# Fitting a minibinder to a DUF3060 protein

Target, a DUF3060 domain-containing protein from the Telluria group, or possibly one domain of it: MAKRLPARPFLLLMLVLGTAQGETRAEGVGPISVDAKTISVGGNGYHRSFPCNGRKLIVEGSDHVITTSGVCSDVEITGAKNQVDVAIAPQGTLDVAGTLHVVRWKSSGEPKQEISGIDNKVTRVR

Starting minibinder, 83 residues: DKEEARRRFERIFKRFLNEAKTEEEKNVFAMFSSLLARPDRYPEIMDEVFEEISDLYEEKPDISFEEFLEILKEYKELIEKLE

Co-folded model of the target and the binder:
């Protein structure tokens, strides 16, 4: 007749809530590609974190909020209004081209920097 | 002159950048943001864009977002045909 809900479904609901927290990731649109050499984020509006682990980071499009763990070999940011926090290899590169980007970067050395365009804020941290 | 037209375009571009809401609008502004930062990629087309917006501004200083966007969309389509 009526279906009973044993106490164990309460635990399953807690597990579903855990998977629902995966949906707290920002809902962007456009292509994301991760392979052995490159992390590439295109489109608009992604809020993501990536383990760089020696990869090149490429961010294109607009309104992305990207953080990284580990060290990126090189970083290229184009488009508009992207916010990126990144660690860069000591002999790597940082290329920021566009409008109203906010880039916070750190490195154990002195990567080459090319910053072009309009009103970009590029700041070394630590 | 070309430098004045470019600077006028940049001021108008910055004003409207935050008004882009749809995916299509954001793609248009992201493309031109990148082209502004790398002027050697389509120098003749970008000069035409600057002049067209500057001429429109002199006739109508209160250019609307839609008027600006439609011009950029036309040039975006032109650039895409070259690629």
């Amino acid at each position: 007749m009526a279906k009973r809900l044993p106490a164990r479904p309460f635990l399953l609901l807690m597990l579903v809530l855990g998977t629902a927290q995966g949906e707290t990731r920002a809902e962007g649109v456009g292509p994301i590609s991760v392979d052995a050499k490159t992390i590439s984020v295109g489109g608009n509006g992604y809020h993501r974190s990536f383990p760089c682990n020696g990869r090149k980071l490429i961010v294109e499009g607009s309104d992305h909020v990207i953080t990284t763990s580990g060290v990126c070999s090189d970083v290229e940011i184009t488009g508009a209004k992207n916010q990126v926090d990144v660690a860069i290899a000591p002999q790597g590169t940082l290329d920021v081209a566009g409008t109203l980007h906010v880039v916070r970067w750190k490195s154990s050395g002195e990567p080459k920097q090319e910053i072009s365009g309009i009103d970009n804020k590029v700041t070394r941290v630590r | 002159d070309k430098e004045e037209a470019r600077r006028r375009f940049e001021r108008i571009f910055k004003r409207f950048l935050n008004e882009a809401k749809t995916e299509e609008e954001k793609n248009v502004f992201a493309m031109f943001s990148s082209l502004l930062a790398r002027p050697d990629r389509y120098p003749e087309i970008m000069d035409e864009v600057f002049e067209e917006i500057s001429d429109l501004y002199e006739e109508k200083p209160d250019i609307s977002f839609e008027e600006f966007l439609e011009i950029l969309k036309e040039y975006k389509e032109l650039i895409e045909k070259l690629e």

The site spans target strands carrying Glu76, Thr78, Asp95, Ala97 and Ser116, and loops that include Val29, Asn44, Gly61 to Asp63, Gly79 to Lys81, Gly98 to Leu100 and Gly117 to Asp119. The binder meets it with helix 1, helix 2 and the loop that follows.

Every structure and outcome here is a model's prediction, and none is measured. Each mutant changes one binder residue in the current lead, which is initially the starting design.

## The loop after helix 2, and helix 1

Problem: Arg38, in the binder's loop, forms salt bridges with target Glu76 and Asp95 and rests against Ala97. Is Arg38 to His a predicted gain, loss or neutral change for binding?

Solution: A large loss. His keeps target Ala97 but forms no salt bridge. Binder Ala37 also loses its backbone hydrogen bond to target Ser116, though binder Glu23 gains a hydrogen bond to target Asn44. Short and mostly uncharged, His probably cannot satisfy this acidic patch.

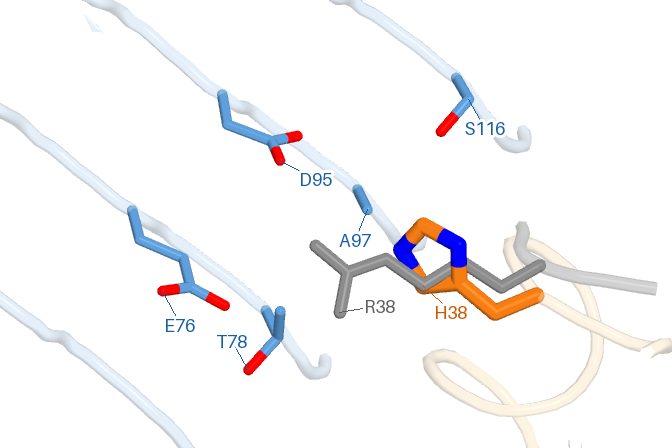
Arg38 to His near target Glu76, Asp95 and Ala97, with the old side chain gray, the new one orange and target residues blue. Throughout, dashed lines are the polar contacts of just the one model drawn; the discussion ignores those that don't recur across predictions.

Problem: Glu10, in helix 1, lies against target Ile118. Is the Glu10 to Arg mutant predicted to bind more strongly or more weakly than the current lead?

Solution: Much more weakly. Arg still touches Ile118, but binder Ser33 loses its hydrogen bonds to the backbone of target Gly79 and Thr99. The charge reversal may shift the binder's seating, although the local contacts do not show how.

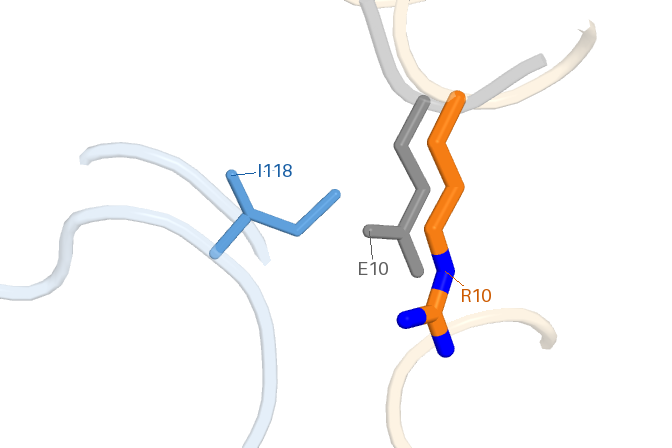
Glu10 to Arg beside target Ile118.

Problem: Lys14, a turn further along, touches target Ile118 and forms a salt bridge with Asp119. What is the call on Lys14 to Glu: keep, cut or indifferent?

Solution: Cut; predicted binding worsens. Both contacts go, and a negative charge now sits near target Asp119. Repulsion has probably replaced attraction.

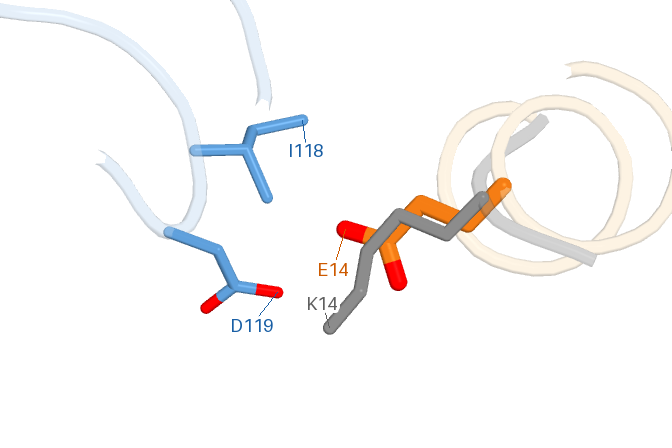
Lys14 to Glu beside target Ile118 and Asp119.

Problem: Arg15, also in helix 1, makes no lasting contact with the target. Does Arg15 to Lys count as a predicted gain, a loss or neither?

Solution: Neither, so Arg stays. Lys also stays clear of the target and preserves the charge. Binder Phe13 loses contact with target Thr99, apparently at little cost.

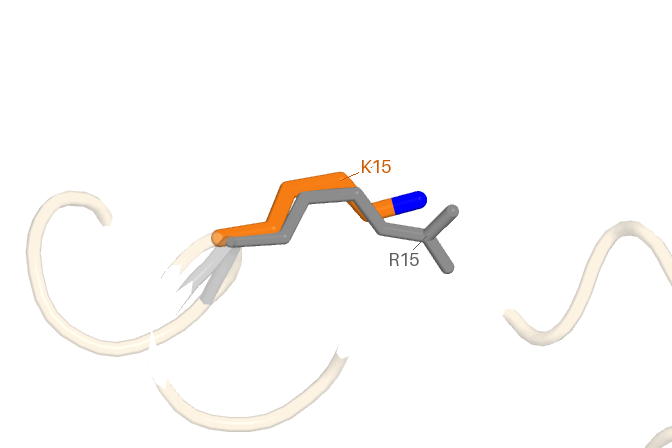
Arg15 to Lys, with no target residue near enough to draw.

## Helix 2 and its neighbours

Problem: Ala30, in helix 2, sits against target Gly61. Should we expect Ala30 to Ser to bind more strongly or more weakly?

Solution: Neither; it is about on par, and Ala stays. Ser keeps the Gly61 contact. Its hydroxyl seems small enough to fit but finds no hydrogen-bond partner on the target.

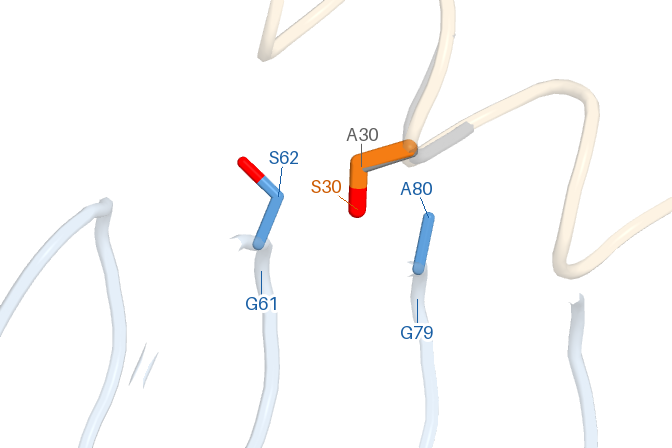
Ala30 to Ser near target Gly61 and Gly79, with the old binder laid onto the new pose.

Problem: Ala37, at the end of helix 2, nestles against target Ala97 and Ser116, and its backbone hydrogen-bonds to Ser116. Keep, cut or indifferent on Ala37 to Thr?

Solution: Cut; predicted binding falls sharply. Thr retains Ala97 but loses Ser116 altogether, and a new hydrogen bond from binder Glu23 to target Asn44 does not compensate. The branched side chain likely prevents the close approach that the backbone bond needs.

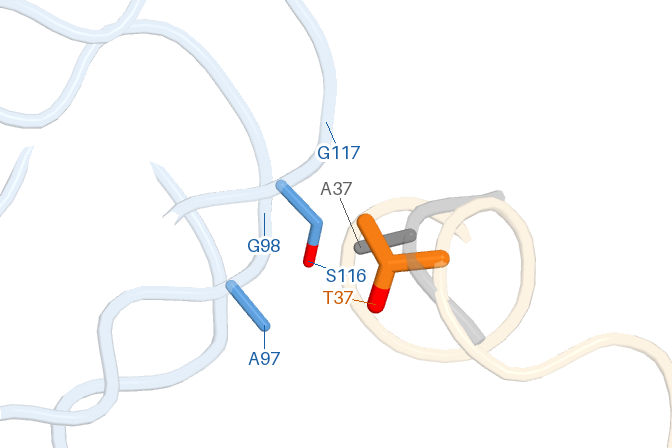
Ala37 to Thr near target Ala97 and Ser116.

Problem: Asn18, in helix 1, hydrogen-bonds to target Lys81. How would you label the prediction for Asn18 to Thr: gain, loss or neutral?

Solution: Neutral, and Asn stays. Thr only grazes Lys81, and binder Phe13 slips off target Thr99. The lost hydrogen bond seems to contribute little, perhaps because water competes for it.

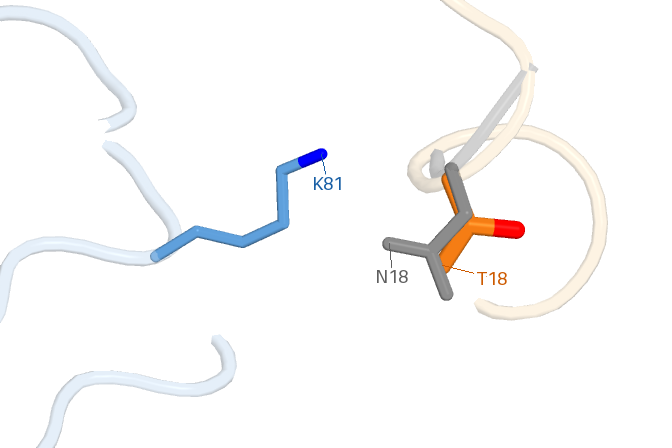
Asn18 to Thr beside target Lys81.

Problem: Glu23, early in helix 2, touches target Val29. Is Glu23 to Ile a stronger or weaker predicted binder than the current lead?

Solution: About level, so Glu stays. Ile touches Val29 too. Although pairing hydrophobic side chains often helps, it brings no evident benefit here.

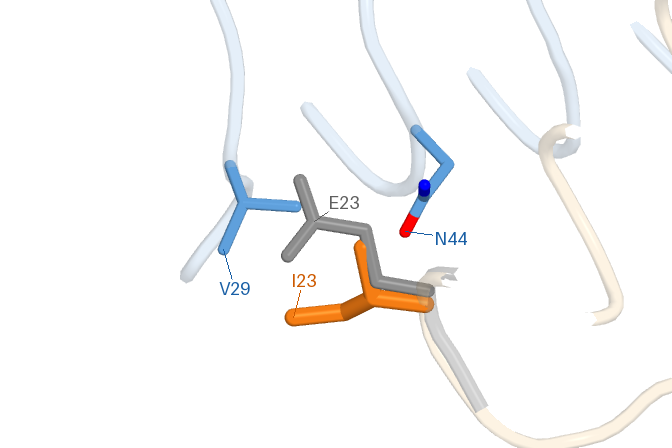
Glu23 to Ile near target Val29 and Asn44.

Problem: Return to Ala37, set against target Ala97 and Ser116. What is your call on Ala37 to Leu?

Solution: Cut; predicted binding is far worse. The model cannot place this mutant on the target reliably, so there are no new contacts to read. Taken with Thr, the result suggests little room beyond a methyl group.

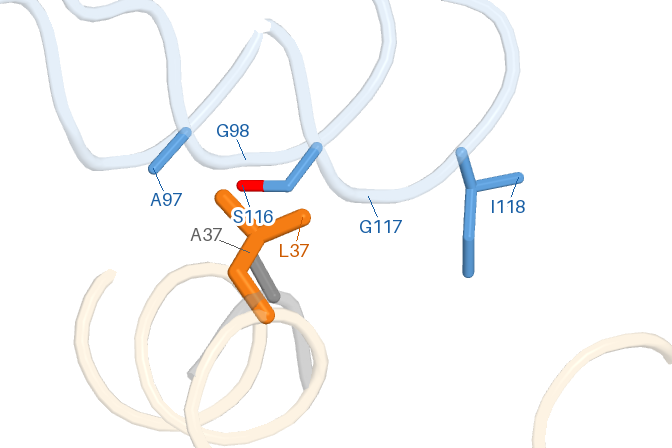
Ala37 to Leu near target Ala97, Ser116 and Gly117, with the mutant laid onto the earlier pose.

Problem: Ala30 still rests on target Gly61. Is Ala30 to Tyr a gain, a loss or neutral in the prediction?

Solution: A large loss, even though Tyr reaches target Gly79 as well as Gly61. Glycines let a helix come very close, and a surface that accepts Ala or Ser is probably crowded by a ring.

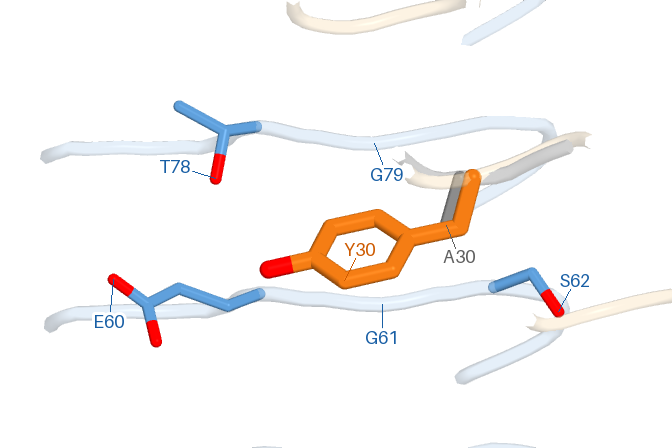
Ala30 to Tyr near target Gly61 and Gly79.

## Around target Thr99 and Ile118

Problem: Leu36, in helix 2, only brushes target Ile118. Does Leu36 to Phe strengthen or weaken predicted binding?

Solution: Neither, and Leu stays. The ring makes fuller contact with Ile118, so there seems to be room, but the extra contact brings no clear advantage.

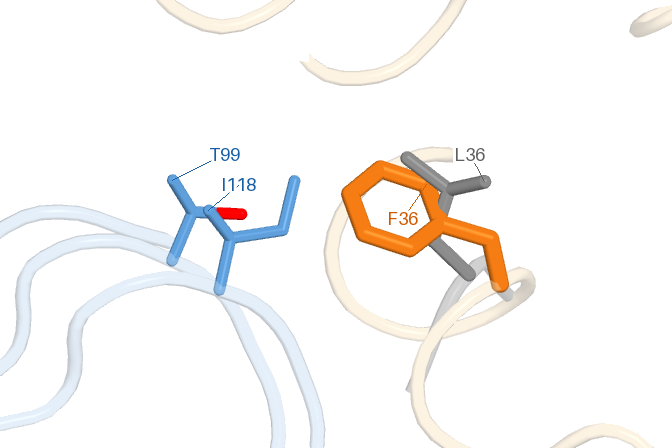
Leu36 to Phe near target Thr99 and Ile118.

Problem: Lys14 lies along target Ile118 and pairs with Asp119. Would you keep Lys14 to Phe, cut it or be indifferent?

Solution: Cut; predicted binding drops steeply, and no dependable bound arrangement emerges. Phe cannot form the salt bridge, and its rigid ring may fit poorly. Like Glu, it points to the value of a flexible, positive side chain here.

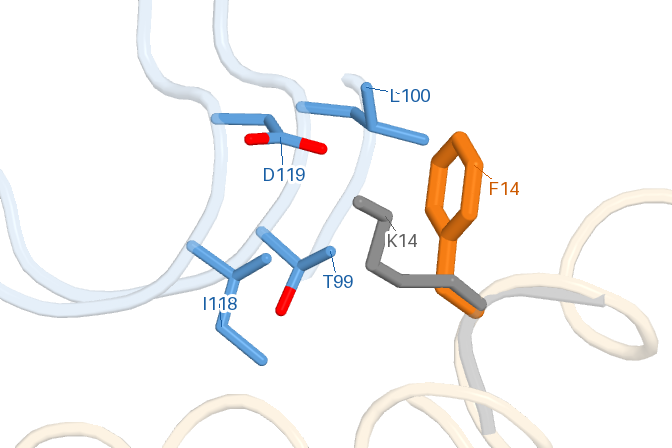
Lys14 to Phe near target Ile118 and Asp119, with the mutant laid onto the earlier pose.

Problem: Leu17, in helix 1, fits against target Ala80, Lys81 and Thr99. Is Leu17 to Tyr a predicted gain, loss or neutral change?

Solution: A large loss. Tyr touches target Thr99 and Leu100 and makes a backbone hydrogen bond to Lys81, but leaves Ala80. Binder Phe13 loses target Thr99, and binder Ser33 loses its bonds to the backbone of target Gly79 and Thr99. The bulky ring likely pushes the binder out of its seat.

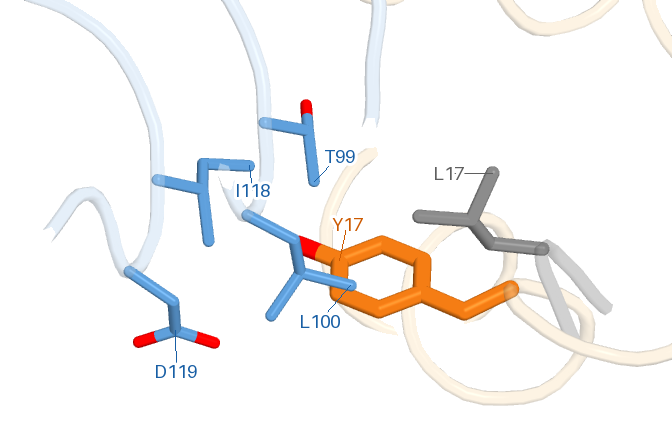
Leu17 to Tyr near target Thr99 and Leu100, with the old binder laid onto the new pose.

## From the Val29 edge across the binder

Problem: Glu23 sits beside target Val29. Is the Glu23 to Asp mutant expected to be stronger or weaker than the current lead?

Solution: Stronger, and it becomes the current lead. Asp touches the same Val29, so the contacts do not explain the gain. Asp often suits the start of a helix, and one possibility is that it steadies helix 2.

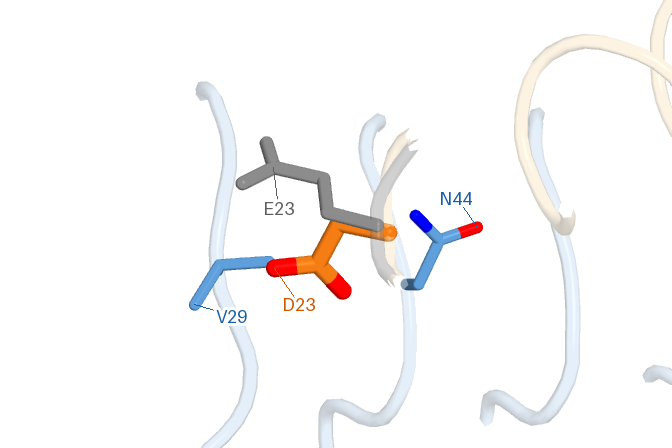
Glu23 to Asp near target Val29 and Asn44.

Problem: Glu74, in helix 4, has no persistent contact with the target. Keep, cut or indifferent on Glu74 to Lys?

Solution: Indifferent; predicted binding is flat, and Glu stays. Lys makes no lasting contact either, so the reversed charge is probably too distant to matter.

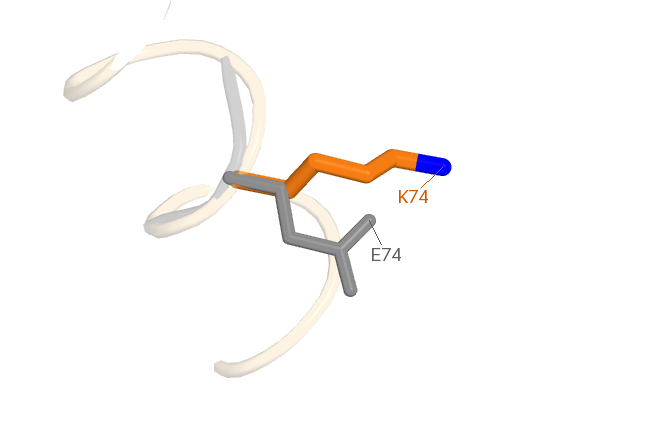
Glu74 to Lys, with no target residue within drawing range.

Problem: Arg38 bridges target Glu76 and Asp95 beside Ala97. Which label fits the prediction for Arg38 to Lys: gain, loss or neutral?

Solution: Neutral, so Arg stays. Lys gives up Glu76 but keeps the Asp95 salt bridge and the Ala97 contact. Set against His, this suggests that a long, positive side chain reaching Asp95 is enough.

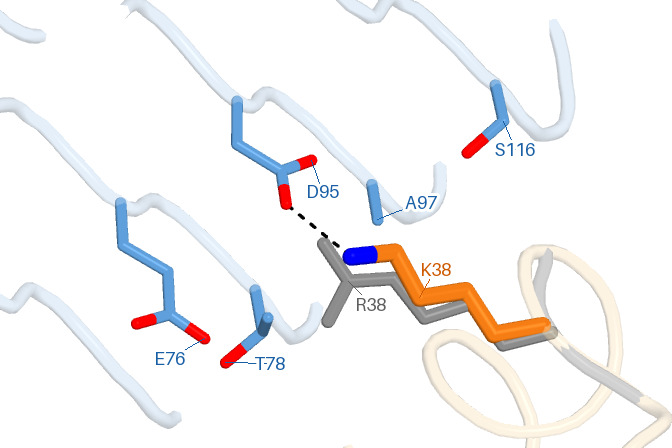
Arg38 to Lys near target Glu76, Asp95 and Ala97.

Problem: The current lead has Asp23 against target Val29. Is Asp23 to Arg predicted to be stronger or weaker?

Solution: Far weaker. Arg touches Val29, as Glu, Ile and Asp all do, so that contact cannot account for the differences. Its length or positive charge may be unfavorable near the start of the helix.

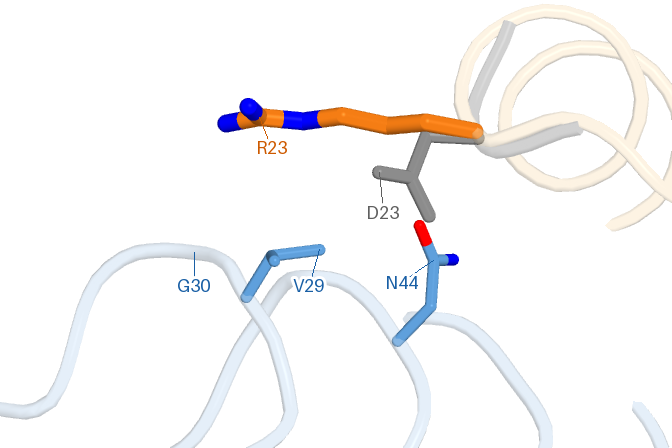
Asp23 to Arg near target Val29, Gly30 and Asn44.

Problem: Leu17 meets target Ala80, Lys81 and Thr99. What is the call on Leu17 to Val?

Solution: Indifferent; predicted binding holds level, and Leu stays. Val only skims those residues and target Leu100. This spot appears to forgive a smaller side chain much more readily than the bulk of Tyr.

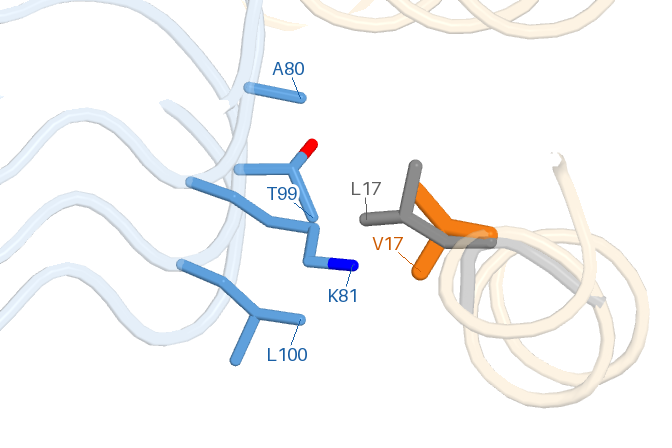
Leu17 to Val near target Ala80, Lys81, Thr99 and Leu100, with the old binder laid onto the new pose.

Problem: Ser34, in helix 2, hydrogen-bonds to the backbone of target Gly79. Is Ser34 to Thr a predicted gain, loss or neutral change?

Solution: A gain, and it becomes the current lead. Thr preserves the hydrogen bond and adds contact with target Thr78. Its extra methyl group probably fills a small gap while the hydroxyl keeps its partner.

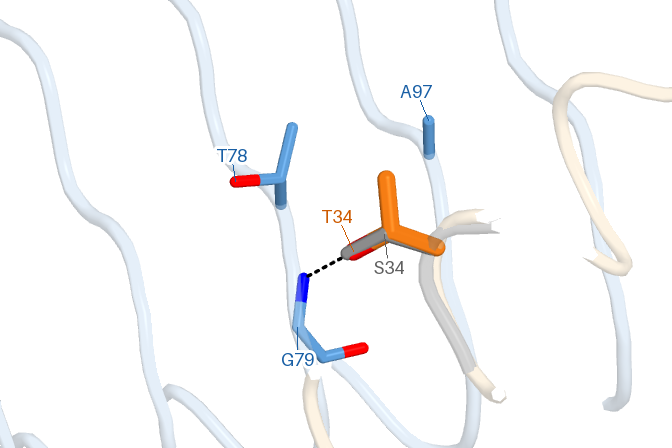
Ser34 to Thr near target Thr78, Gly79 and Ala97.

## The whole interface

The best design carries Glu23 to Asp and Ser34 to Thr. It is predicted to bind better than the starting design, with a confidently modelled interface.

Final sequence: DKEEARRRFERIFKRFLNEAKTDEEKNVFAMFSTLLARPDRYPEIMDEVFEEISDLYEEKPDISFEEFLEILKEYKELIEKLE

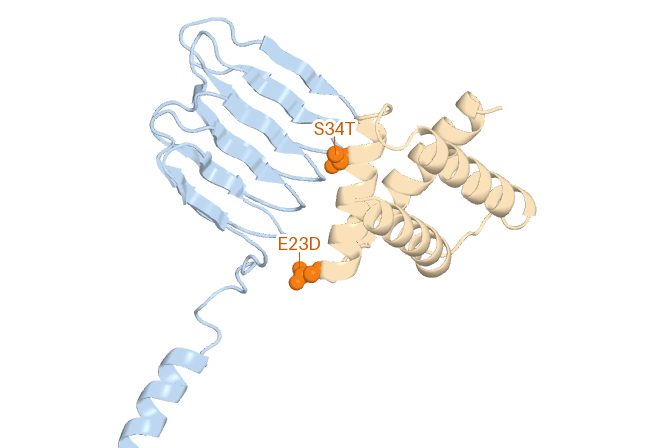
The final complex, with the target pale blue, the binder pale orange and the side chains that differ from the start as orange spheres.

The predictions favor a compact face on binder helix 2: Ala or Ser at 30 against target Gly61, Thr at 34 against target Thr78 and Gly79, and Ala at 37 against target Ala97 and Ser116. Binder Ser33 hydrogen-bonds to target Gly79 and Thr99, while binder Lys26 pairs with target Asp63 and binder Asn27 with target Asn44. These positions are never mutated, so their importance is only inferred.

Around that face, the predictions favor Lys at binder position 14 for target Asp119, and Arg or Lys at 38 for target Asp95. They also favor Leu or Val at 17, Glu over Arg at 10, and Asp at 23. Positions 15, 18, 36 and 74 tolerate the mutations tried.

They disfavor bulky rings at 17 and 30, growth beyond Ala at 37, loss of positive charge at 14 or 38, and Arg at 10 or 23. In these models, the target wants small side chains where the binder comes closest and positive charges facing its Asp95 and Asp119.